# Mutational analysis of a minibinder against a Paramecium VPS9 domain-containing protein

The target is a VPS9 domain-containing protein from Paramecium.

Target sequence: MEELQVYEEMIKLKQNITLNELGAEQVFWLSEKKDPYSQVILQLNYIYKQICPVKKFELIGKLKYTICKCLDEYYSEHPMEKQKGIQVDSDHFLIILIYTLIRQNQPNFLIHLKFIQFTMSKEIEIDRGQNSWVFVSLLAAVTQIQEKDMCRDNLQNCLETVIQSQYIVEGI

Starting binder sequence: MRTEEEIREAAEKFVDEFDGMDIAEIKEALFGPIAEIDDFEELKEYLPDYSDEDIKQWIAFFKAAEEIKKERNQ

The two are predicted to dock like this:
Amino acid sequence: MEELQVYEEMIKLKQNITLNELGAEQVFWLSEKKDPYSQVILQLNYIYKQICPVKKFELIGKLKYTICKCLDEYYSEHPMEKQKGIQVDSDHFLIILIYTLIRQNQPNFLIHLKFIQFTMSKEIEIDRGQNSWVFVSLLAAVTQIQEKDMCRDNLQNCLETVIQSQYIVEGI
Amino acid sequence: MRTEEEIREAAEKFVDEFDGMDIAEIKEALFGPIAEIDDFEELKEYLPDYSDEDIKQWIAFFKAAEEIKKERNQ
């Protein structure tokens, strides 16, 4: 309850935040596009509408592909700006997720992620591949949105915290 | 598929996370218009693309969550 209220308040406060303000490198800003990463927002809404947590988890695993597709489509239209293939590191993946979650503007999505977290804990642990990594990154993104100070150093600390909470501690 | 014990363990963790919300509020936030439907055959009409096992586990999960909430309020 309280976490949901904080998430809703922070989404409202941050509704106009830019990728630059989130700390993304310029190559990820997609400055000529009015709605950068709109396909990611549509995917988040599609995930939201699914009833089954297994289906939600599978669709979550597609989010990195959708982000890469947004970049590929943008730079196919702007080839002079691209010298090499664009690779999305973990920091930028998290930043883009934060950006699109704010634009999604759906506070109840937090409840959906927690539903997946607790009903699919075994599948998440066993998978340990892209689906799990994307899901953990979504949990980190919603946690980071709740923070008043979003800097890149805090993003990595948030991701490490969520990883530890999602996977059973093995005696660190 | 998950056993009854596994479903209850997951439901307990979920209830702990949202201790301030009743189960009806959580189901409305998750499922919207079908939130009040508990009947397997009725849910199948709204969810034709989902397996029988997935629907059964969904019903069992929220039944366990309601039971856990009731036990804690006593």

Nothing here is measured in an assay; all structures and effects on binding are computed predictions.

## A29E

Binder Ala29, in helix 2, rests against target Asn108 and makes a backbone hydrogen bond to target His112. Under A29E, the predicted affinity moves sharply upward from that of the starting design.

Glu29 keeps the backbone bond, adds hydrogen bonds to target Tyr48, Asn108 and His112, and lies against these residues and Ile111. The longer side chain probably succeeds by placing a carboxylate among hydrogen-bond donors that a methyl group cannot use. This variant becomes the current lead.

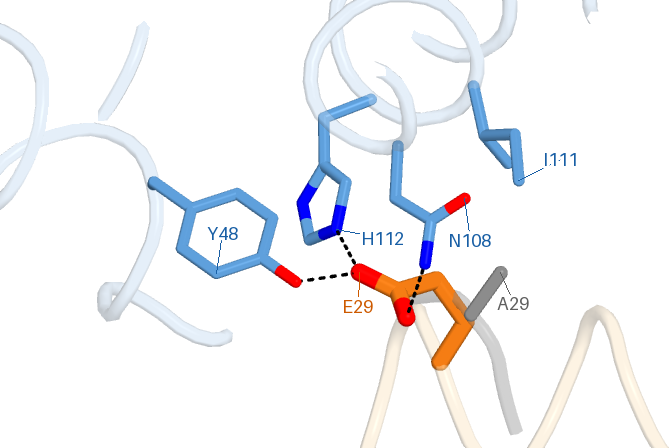
A29E is shown with the old side chain in gray, the new one in orange, and target Tyr48, Asn108, Ile111 and His112 in blue. Only one of the repeated predictions is pictured each time, with dashes for its possible hydrogen bonds; the text goes by what most predictions agree on, which may be fewer bonds.

## D54Q+Q57E

In binder helix 4, Asp54 grazes target Val54, and Gln57 grazes target Thr119. Binding is evaluated for D54Q+Q57E, which is predicted to help.

Gln54 only brushes target Val54 and Glu123, and Glu57 has no lasting contact. Elsewhere, binder Tyr50 gains contact with target Pro53, while some contacts with target Glu2 and Glu3 disappear. These peripheral changes do not clearly explain the gain. Both mutations are carried forward.

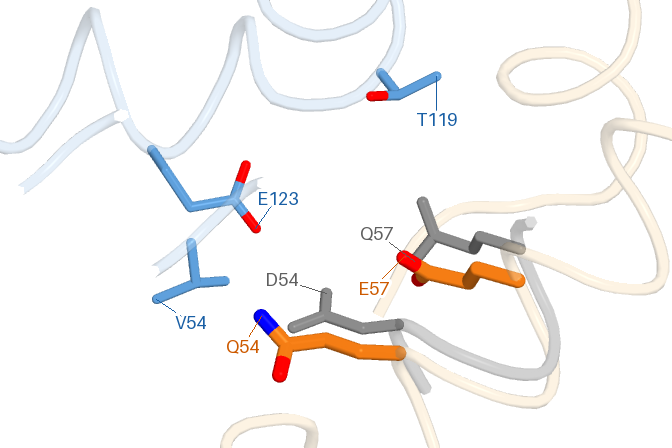
D54Q+Q57E is shown with target Val54, Thr119 and Glu123.

## W58L

In the current lead, Trp58 of helix 4 makes only glancing contact with target Phe115. By the model's reckoning, the W58L variant is as good a binder as the lead.

Leu58 settles against Phe115, suggesting that a smaller hydrophobic side chain suffices here and the indole ring is dispensable. The lead retains Trp58.

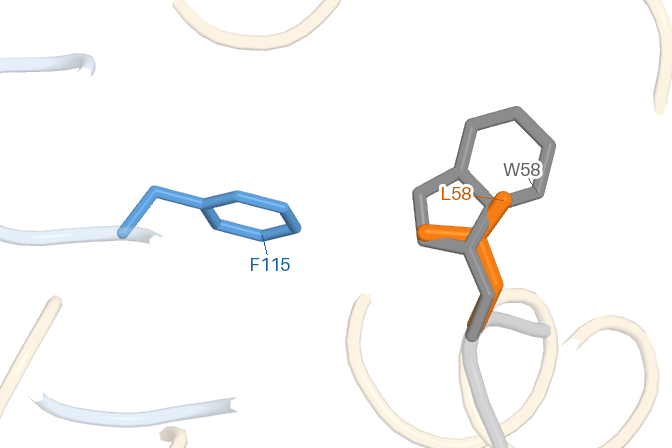
W58L is shown with target Phe115.

## A10Y

Binder Ala10, in helix 1, sits against target Phe118. Here A10Y lowers predicted binding.

Tyr10 still meets Phe118 and adds a hydrogen bond to target Ser121, so the contacts alone do not account for the loss. One possibility is that the ring crowds a space better suited to a methyl group. Ala10 stays.

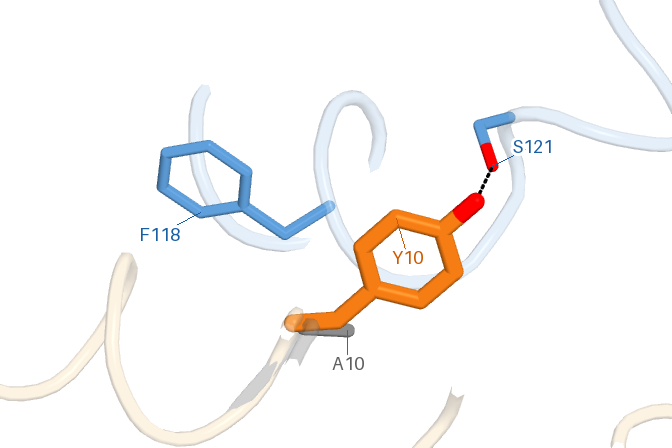
A10Y is shown with target Phe118 and Ser121.

## G20Y+F62I

Binder Gly20, in a loop, just reaches target Met1, while Phe62 in helix 4 lies against target Phe115. G20Y+F62I is predicted to be unfavorable for binding.

Tyr20 contacts target Glu2 and Leu4 and hydrogen-bonds to the Leu4 backbone, but Ile62 loses hold of the target. Binder Phe18 also parts from target Leu4 and Leu110, and binder Ala10 from target Phe118. The cost could come from losing the aromatic contact at position 62, from replacing a flexible loop glycine, or from both. Neither mutation is kept.

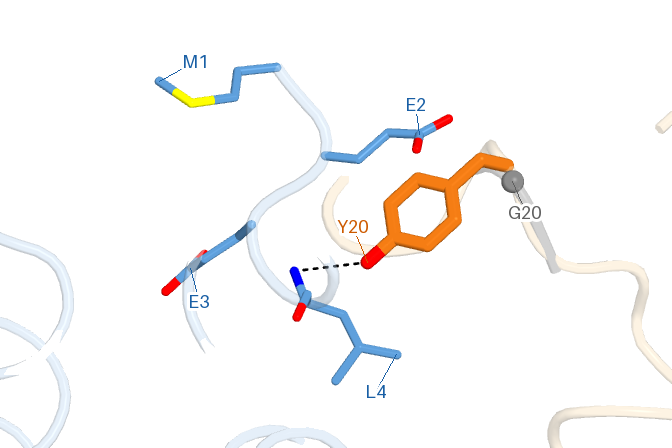
G20Y is shown with target Met1, Glu2, Glu3 and Leu4.

## E17K+I26L

Binder Glu17, in helix 1, contacts target Phe118 and forms a salt bridge with target Lys114, but lies near the like charge of target Glu3. Binder Ile26, in helix 2, skims target Ile111. Under E17K+I26L, the computed affinity moves upward.

Lys17 reverses the charge pairing, bridging to Glu3 while remaining against Phe118 and the now like-charged Lys114. Binder Leu26 and Phe14 both come to rest on Ile111. The gain may reflect a better placed salt bridge or fuller burial of Ile111; the variant cannot separate the two. Both mutations enter the current lead.

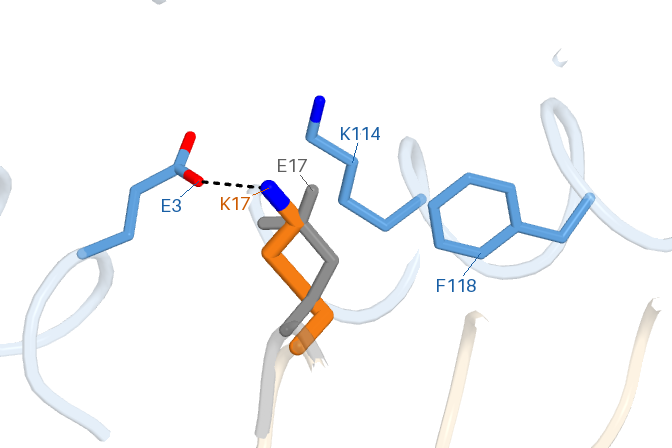
E17K is shown with target Glu3, Lys114 and Phe118.

## F14Y+F62S

Binder Phe14, in helix 1, nestles among target Ile111, Lys114, Phe115 and Phe118, and binder Phe62 also meets Phe115. Binding is evaluated for F14Y+F62S, which is predicted to hurt it severely.

Tyr14 retains only Phe115, Ser62 makes no stable contact, and binder Leu26 loses Ile111. A hydroxyl is costly to bury without a partner, and serine offers little nonpolar surface, so either mutation could disrupt this hydrophobic cluster. The variant is set aside.

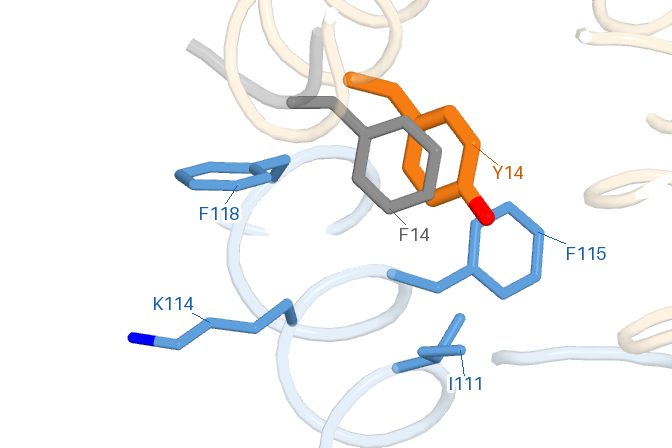
F14Y is shown with target Ile111, Lys114, Phe115 and Phe118.

## F31M

Binder Phe31, in helix 2, spans target Ile51, Pro53 and Phe115. By the model's reckoning, the F31M variant is a weaker binder than the current lead.

Met31 keeps only a faint contact with Ile51. Binder Trp58 now reaches Ile51 and Pro53, apparently without making up the difference. A broad, rigid ring probably fills the space between the target's loop and helices better than a flexible thioether chain. Phe31 is retained.

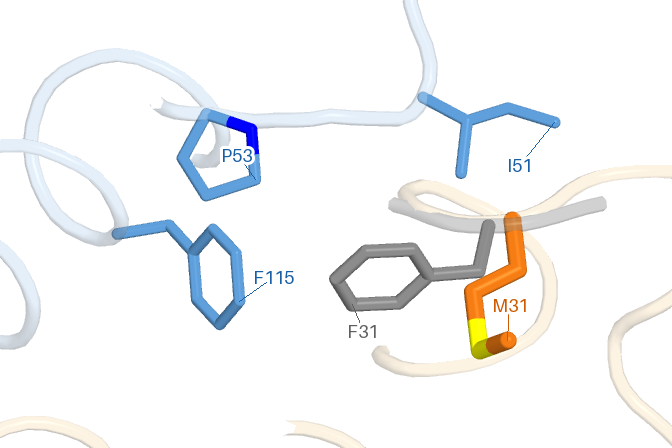
F31M is shown with target Ile51, Pro53 and Phe115.

## E45A

Binder Glu45, in helix 3, has no persistent contact with the target. Here E45A keeps predicted binding steady.

Ala45 is likewise out of contact, consistent with a position whose charge matters little to the interface. The lead is unchanged.

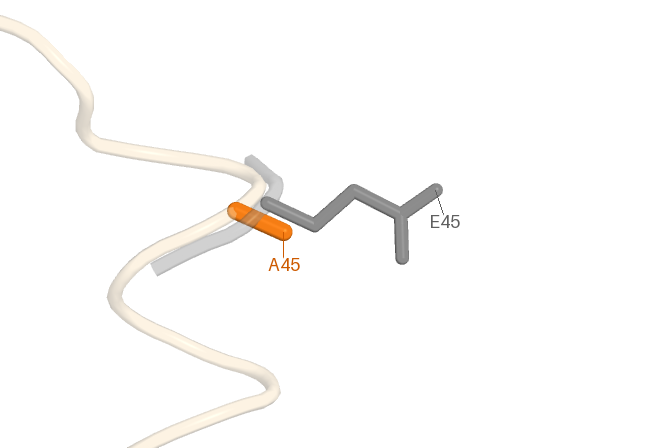
E45A is shown, with no target residue near enough to draw.

## E25A

Binder Glu25, in helix 2, does not consistently touch the target. E25A is neutral for binding in the model.

Ala25 gains no contact either. Although the neighboring binder Leu26 is at the interface, this side chain probably points away from it. Glu25 stays.

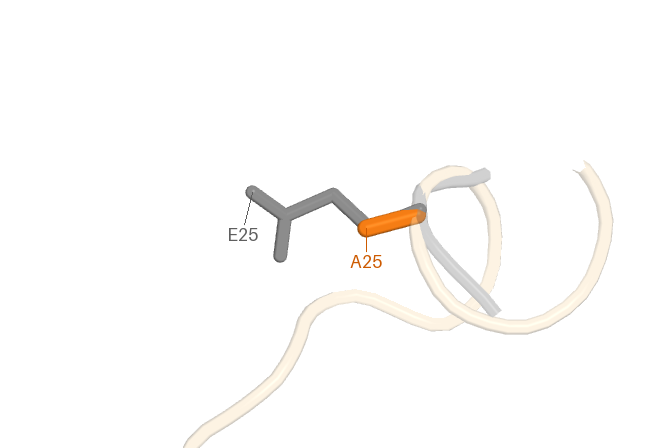
E25A is shown, with no target residue within drawing range.

## M21H+Y50F

Both positions lie in binder loops, Met21 against target Ile111 and Tyr50 against target Cys52, Pro53 and Val54. Under M21H+Y50F, the predicted affinity does not move appreciably.

His21 trades Ile111 for a hydrogen bond to target Glu2, and Phe50 covers target Ile51, Cys52 and Pro53. Binder Phe14 loses target Lys114. Each position may be exchanging contacts of similar value, although opposing effects could also cancel. Neither mutation is adopted.

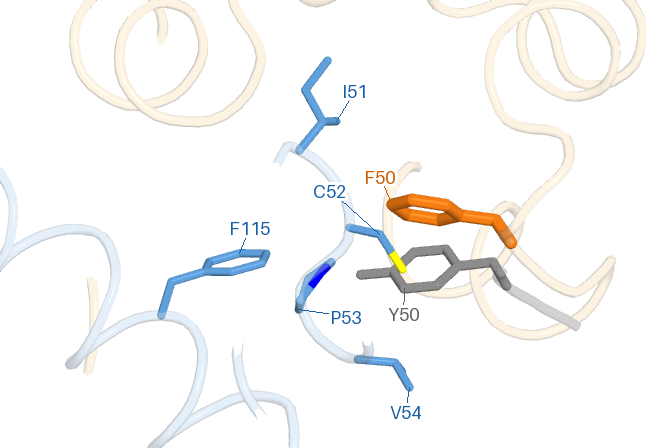
Y50F is shown with target Ile51, Cys52, Pro53, Val54 and Phe115.

## K13Y+F18L

Binder Lys13, in helix 1, lies along target Phe118, and Phe18 in the following loop fits among target Leu4, Leu110, Ile111 and Lys114. Evaluated for binding, K13Y+F18L does substantial harm in the prediction.

Tyr13 preserves the Phe118 contact, but Leu18 reaches only Ile111. Binder Phe14 loses Ile111, and binder Lys17 loses its salt bridge to target Glu3. Underfilling of the site around position 18 is a plausible cause, though Tyr13 may contribute. The lead is unchanged.

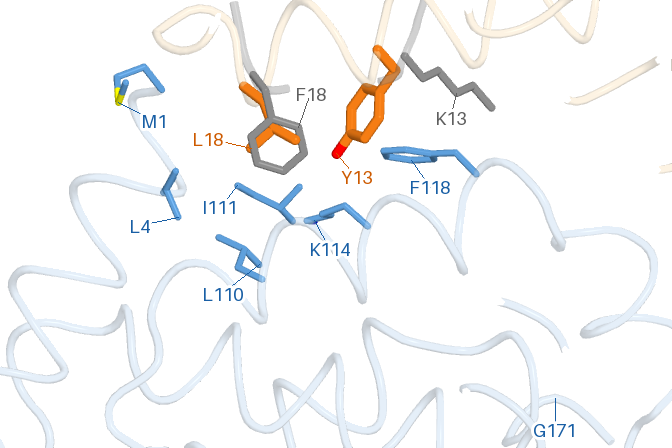
K13Y+F18L is shown with target residues including Leu4, Leu110, Ile111, Lys114 and Phe118.

## R2K+M21I

Arg2, in the binder's N-terminal loop, hydrogen-bonds to the backbone of target Thr119, leans on target Lys122 and forms a salt bridge with target Glu123. Binder Met21 contacts target Ile111. By the model's reckoning, the R2K+M21I variant binds about as well as the current lead.

Lys2 keeps only the backbone hydrogen bond, and Ile21 lightly touches target Glu2, Leu4 and Ile111. The lost interactions may be worth little, as is common for salt bridges exposed to water. The mutations are not carried forward.

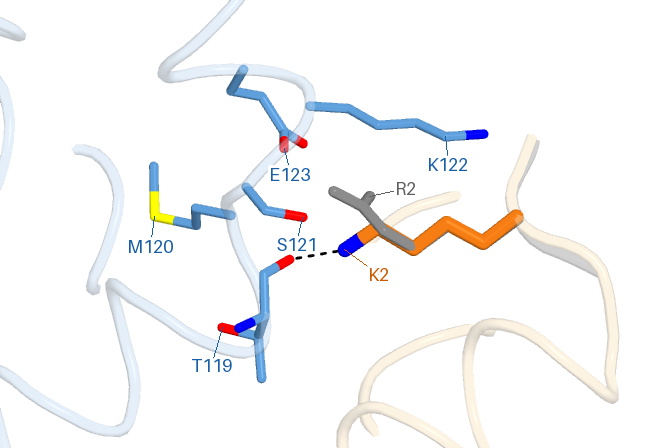
R2K is shown with target Thr119, Met120, Ser121, Lys122 and Glu123.

## K13Q+D49Q

Binder Lys13 rests on target Phe118, and the binder's loop residue Asp49 rests on target Cys52. Here K13Q+D49Q greatly lowers predicted binding.

The binder docks in a different arrangement, with Gln13 making no stable contact and Gln49 just reaching target Glu123. The original side chains may help orient the binder, but the lost contacts could be either a cause or a consequence of the shift, and neither mutation can be singled out. Both are discarded.

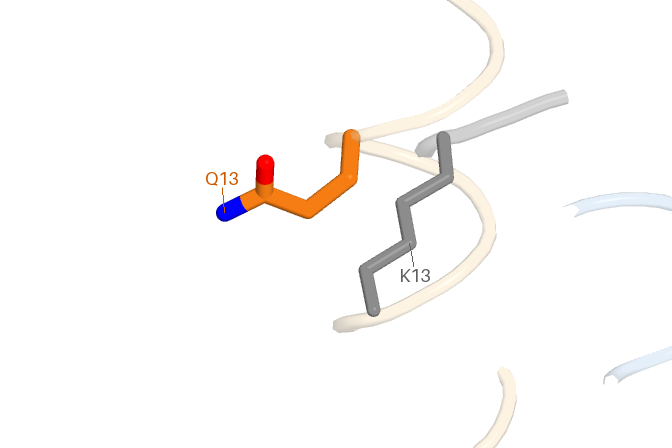
K13Q is shown with the old binder superimposed on the new pose and no target residue near enough to draw.

## F14I+I34Y

Binder Phe14 contacts target Ile111, Lys114, Phe115 and Phe118, while the binder's loop residue Ile34 contacts target Ile51. F14I+I34Y is predicted to be strongly unfavorable for binding.

Tyr34 stays on Ile51, but Ile14 keeps only Phe115 and Phe118. Binder Phe18 and Leu26 lose target Leu110 and Ile111, respectively, as they do under F14Y+F62S. The shared pattern suggests that the Phe14 ring organizes neighboring contacts, although neither variant changes it alone. The lead keeps Phe14 and Ile34.

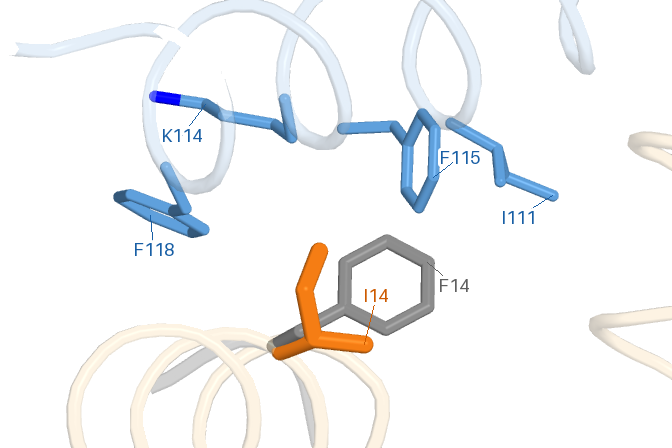
F14I is shown with target Ile111, Lys114, Phe115 and Phe118.

## D19N

Binder Asp19, in the loop after helix 1, has no regular partner on the target. Under D19N, the modelled affinity stays essentially where it is.

Asn19 makes marginal contact with target Glu2. Removing a negative charge near a glutamate might relieve repulsion, but the interaction is probably too remote or too exposed to matter. Asp19 stays.

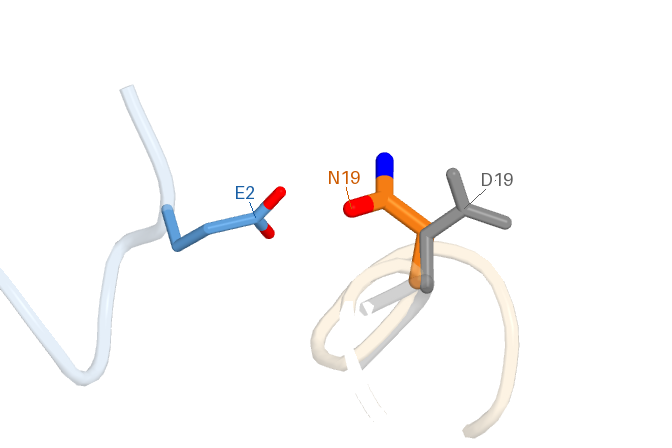
D19N is shown with target Glu2.

## R2K+L47A

Binder Arg2 engages target Thr119, Lys122 and Glu123, and the binder's loop residue Leu47 grazes target Ile51. Binding is evaluated for R2K+L47A, which is predicted to hurt.

Lys2 retains the hydrogen bond to the Thr119 backbone and the salt bridge to Glu123, while Ala47 is out of contact. Because R2K is tolerated alongside M21I, L47A is the likelier cause, though it is not tested alone. Its small loss of contact explains little; the leucine may instead support the binder's own fold. Neither mutation is kept.

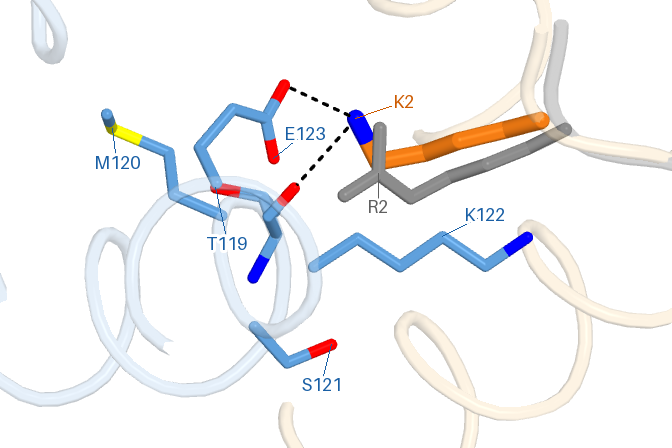
R2K is shown beside the target segment from Thr119 to Glu123.

## F18V

Binder Phe18 occupies the site formed by target Leu4, Leu110, Ile111 and Lys114. By the model's reckoning, the F18V variant is a far weaker binder than the current lead.

Val18 touches only Ile111, and binder Phe14 and Lys17 no longer lie against target Phe118 and Glu3, respectively. This single mutation isolates position 18 and agrees with K13Y+F18L: smaller aliphatic side chains appear unable to span the site. Phe18 is retained.

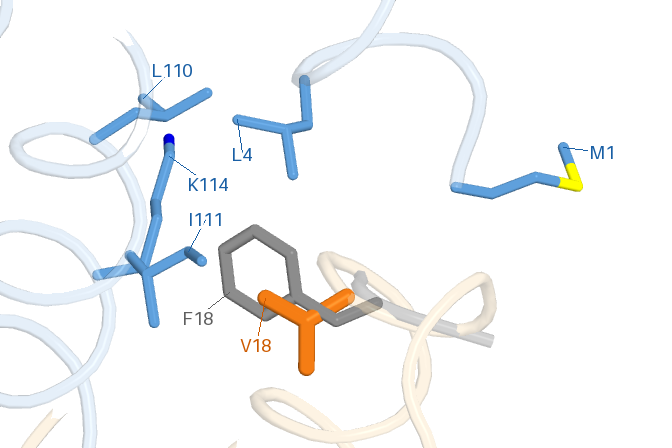
F18V is shown with target Met1, Leu4, Leu110, Ile111 and Lys114.

## E17K+I26L+A29E+D54Q+Q57E

The best design overall combines these five mutations. It is predicted to bind far better than the starting design, and its interface is modelled with confidence.

Final binder sequence: MRTEEEIREAAEKFVDKFDGMDIAELKEELFGPIAEIDDFEELKEYLPDYSDEQIKEWIAFFKAAEEIKKERNQ

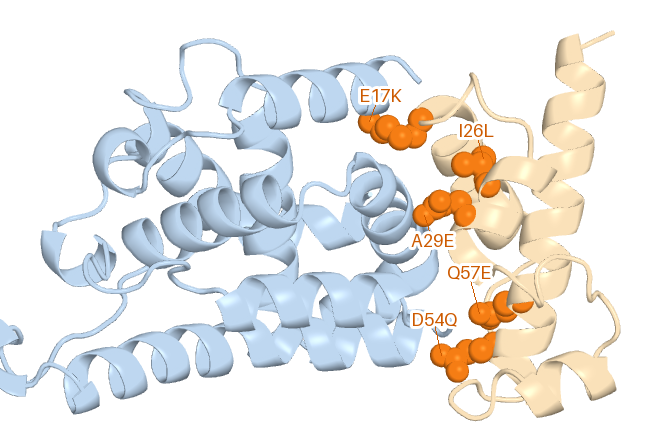
The final complex is shown with the target in pale blue, the binder in pale orange, and side chains that differ from the start as orange spheres.

## What the predictions favor

The predictions favor aromatic coverage of the target's hydrophobic surface around Ile111, Phe115 and Phe118, extending to Leu4 and Leu110 on one side and Ile51 and Pro53 on the other. Single mutations support phenylalanine at binder positions 18 and 31, while paired mutations suggest the same at 14 and, less clearly, 62. Binder Leu26, Leu30 and Phe61 add nonpolar contacts, although the last two are untested.

The clearest predicted gain comes from glutamate at binder position 29, which hydrogen-bonds to target Tyr48, Asn108 and His112. Binder Lys17 with Leu26, and Gln54 with Glu57, are favored as pairs. Binder positions 19, 25, 45 and 58 tolerate the mutations tried, as do 2, 21 and 50 in certain combinations.

The predictions argue against replacing the binder's central phenylalanines with smaller or more polar residues, and against a bulky ring at position 10, even one that adds a hydrogen bond. They also suggest caution at binder Lys13, Leu47 and Asp49, where the evidence comes only from paired mutations.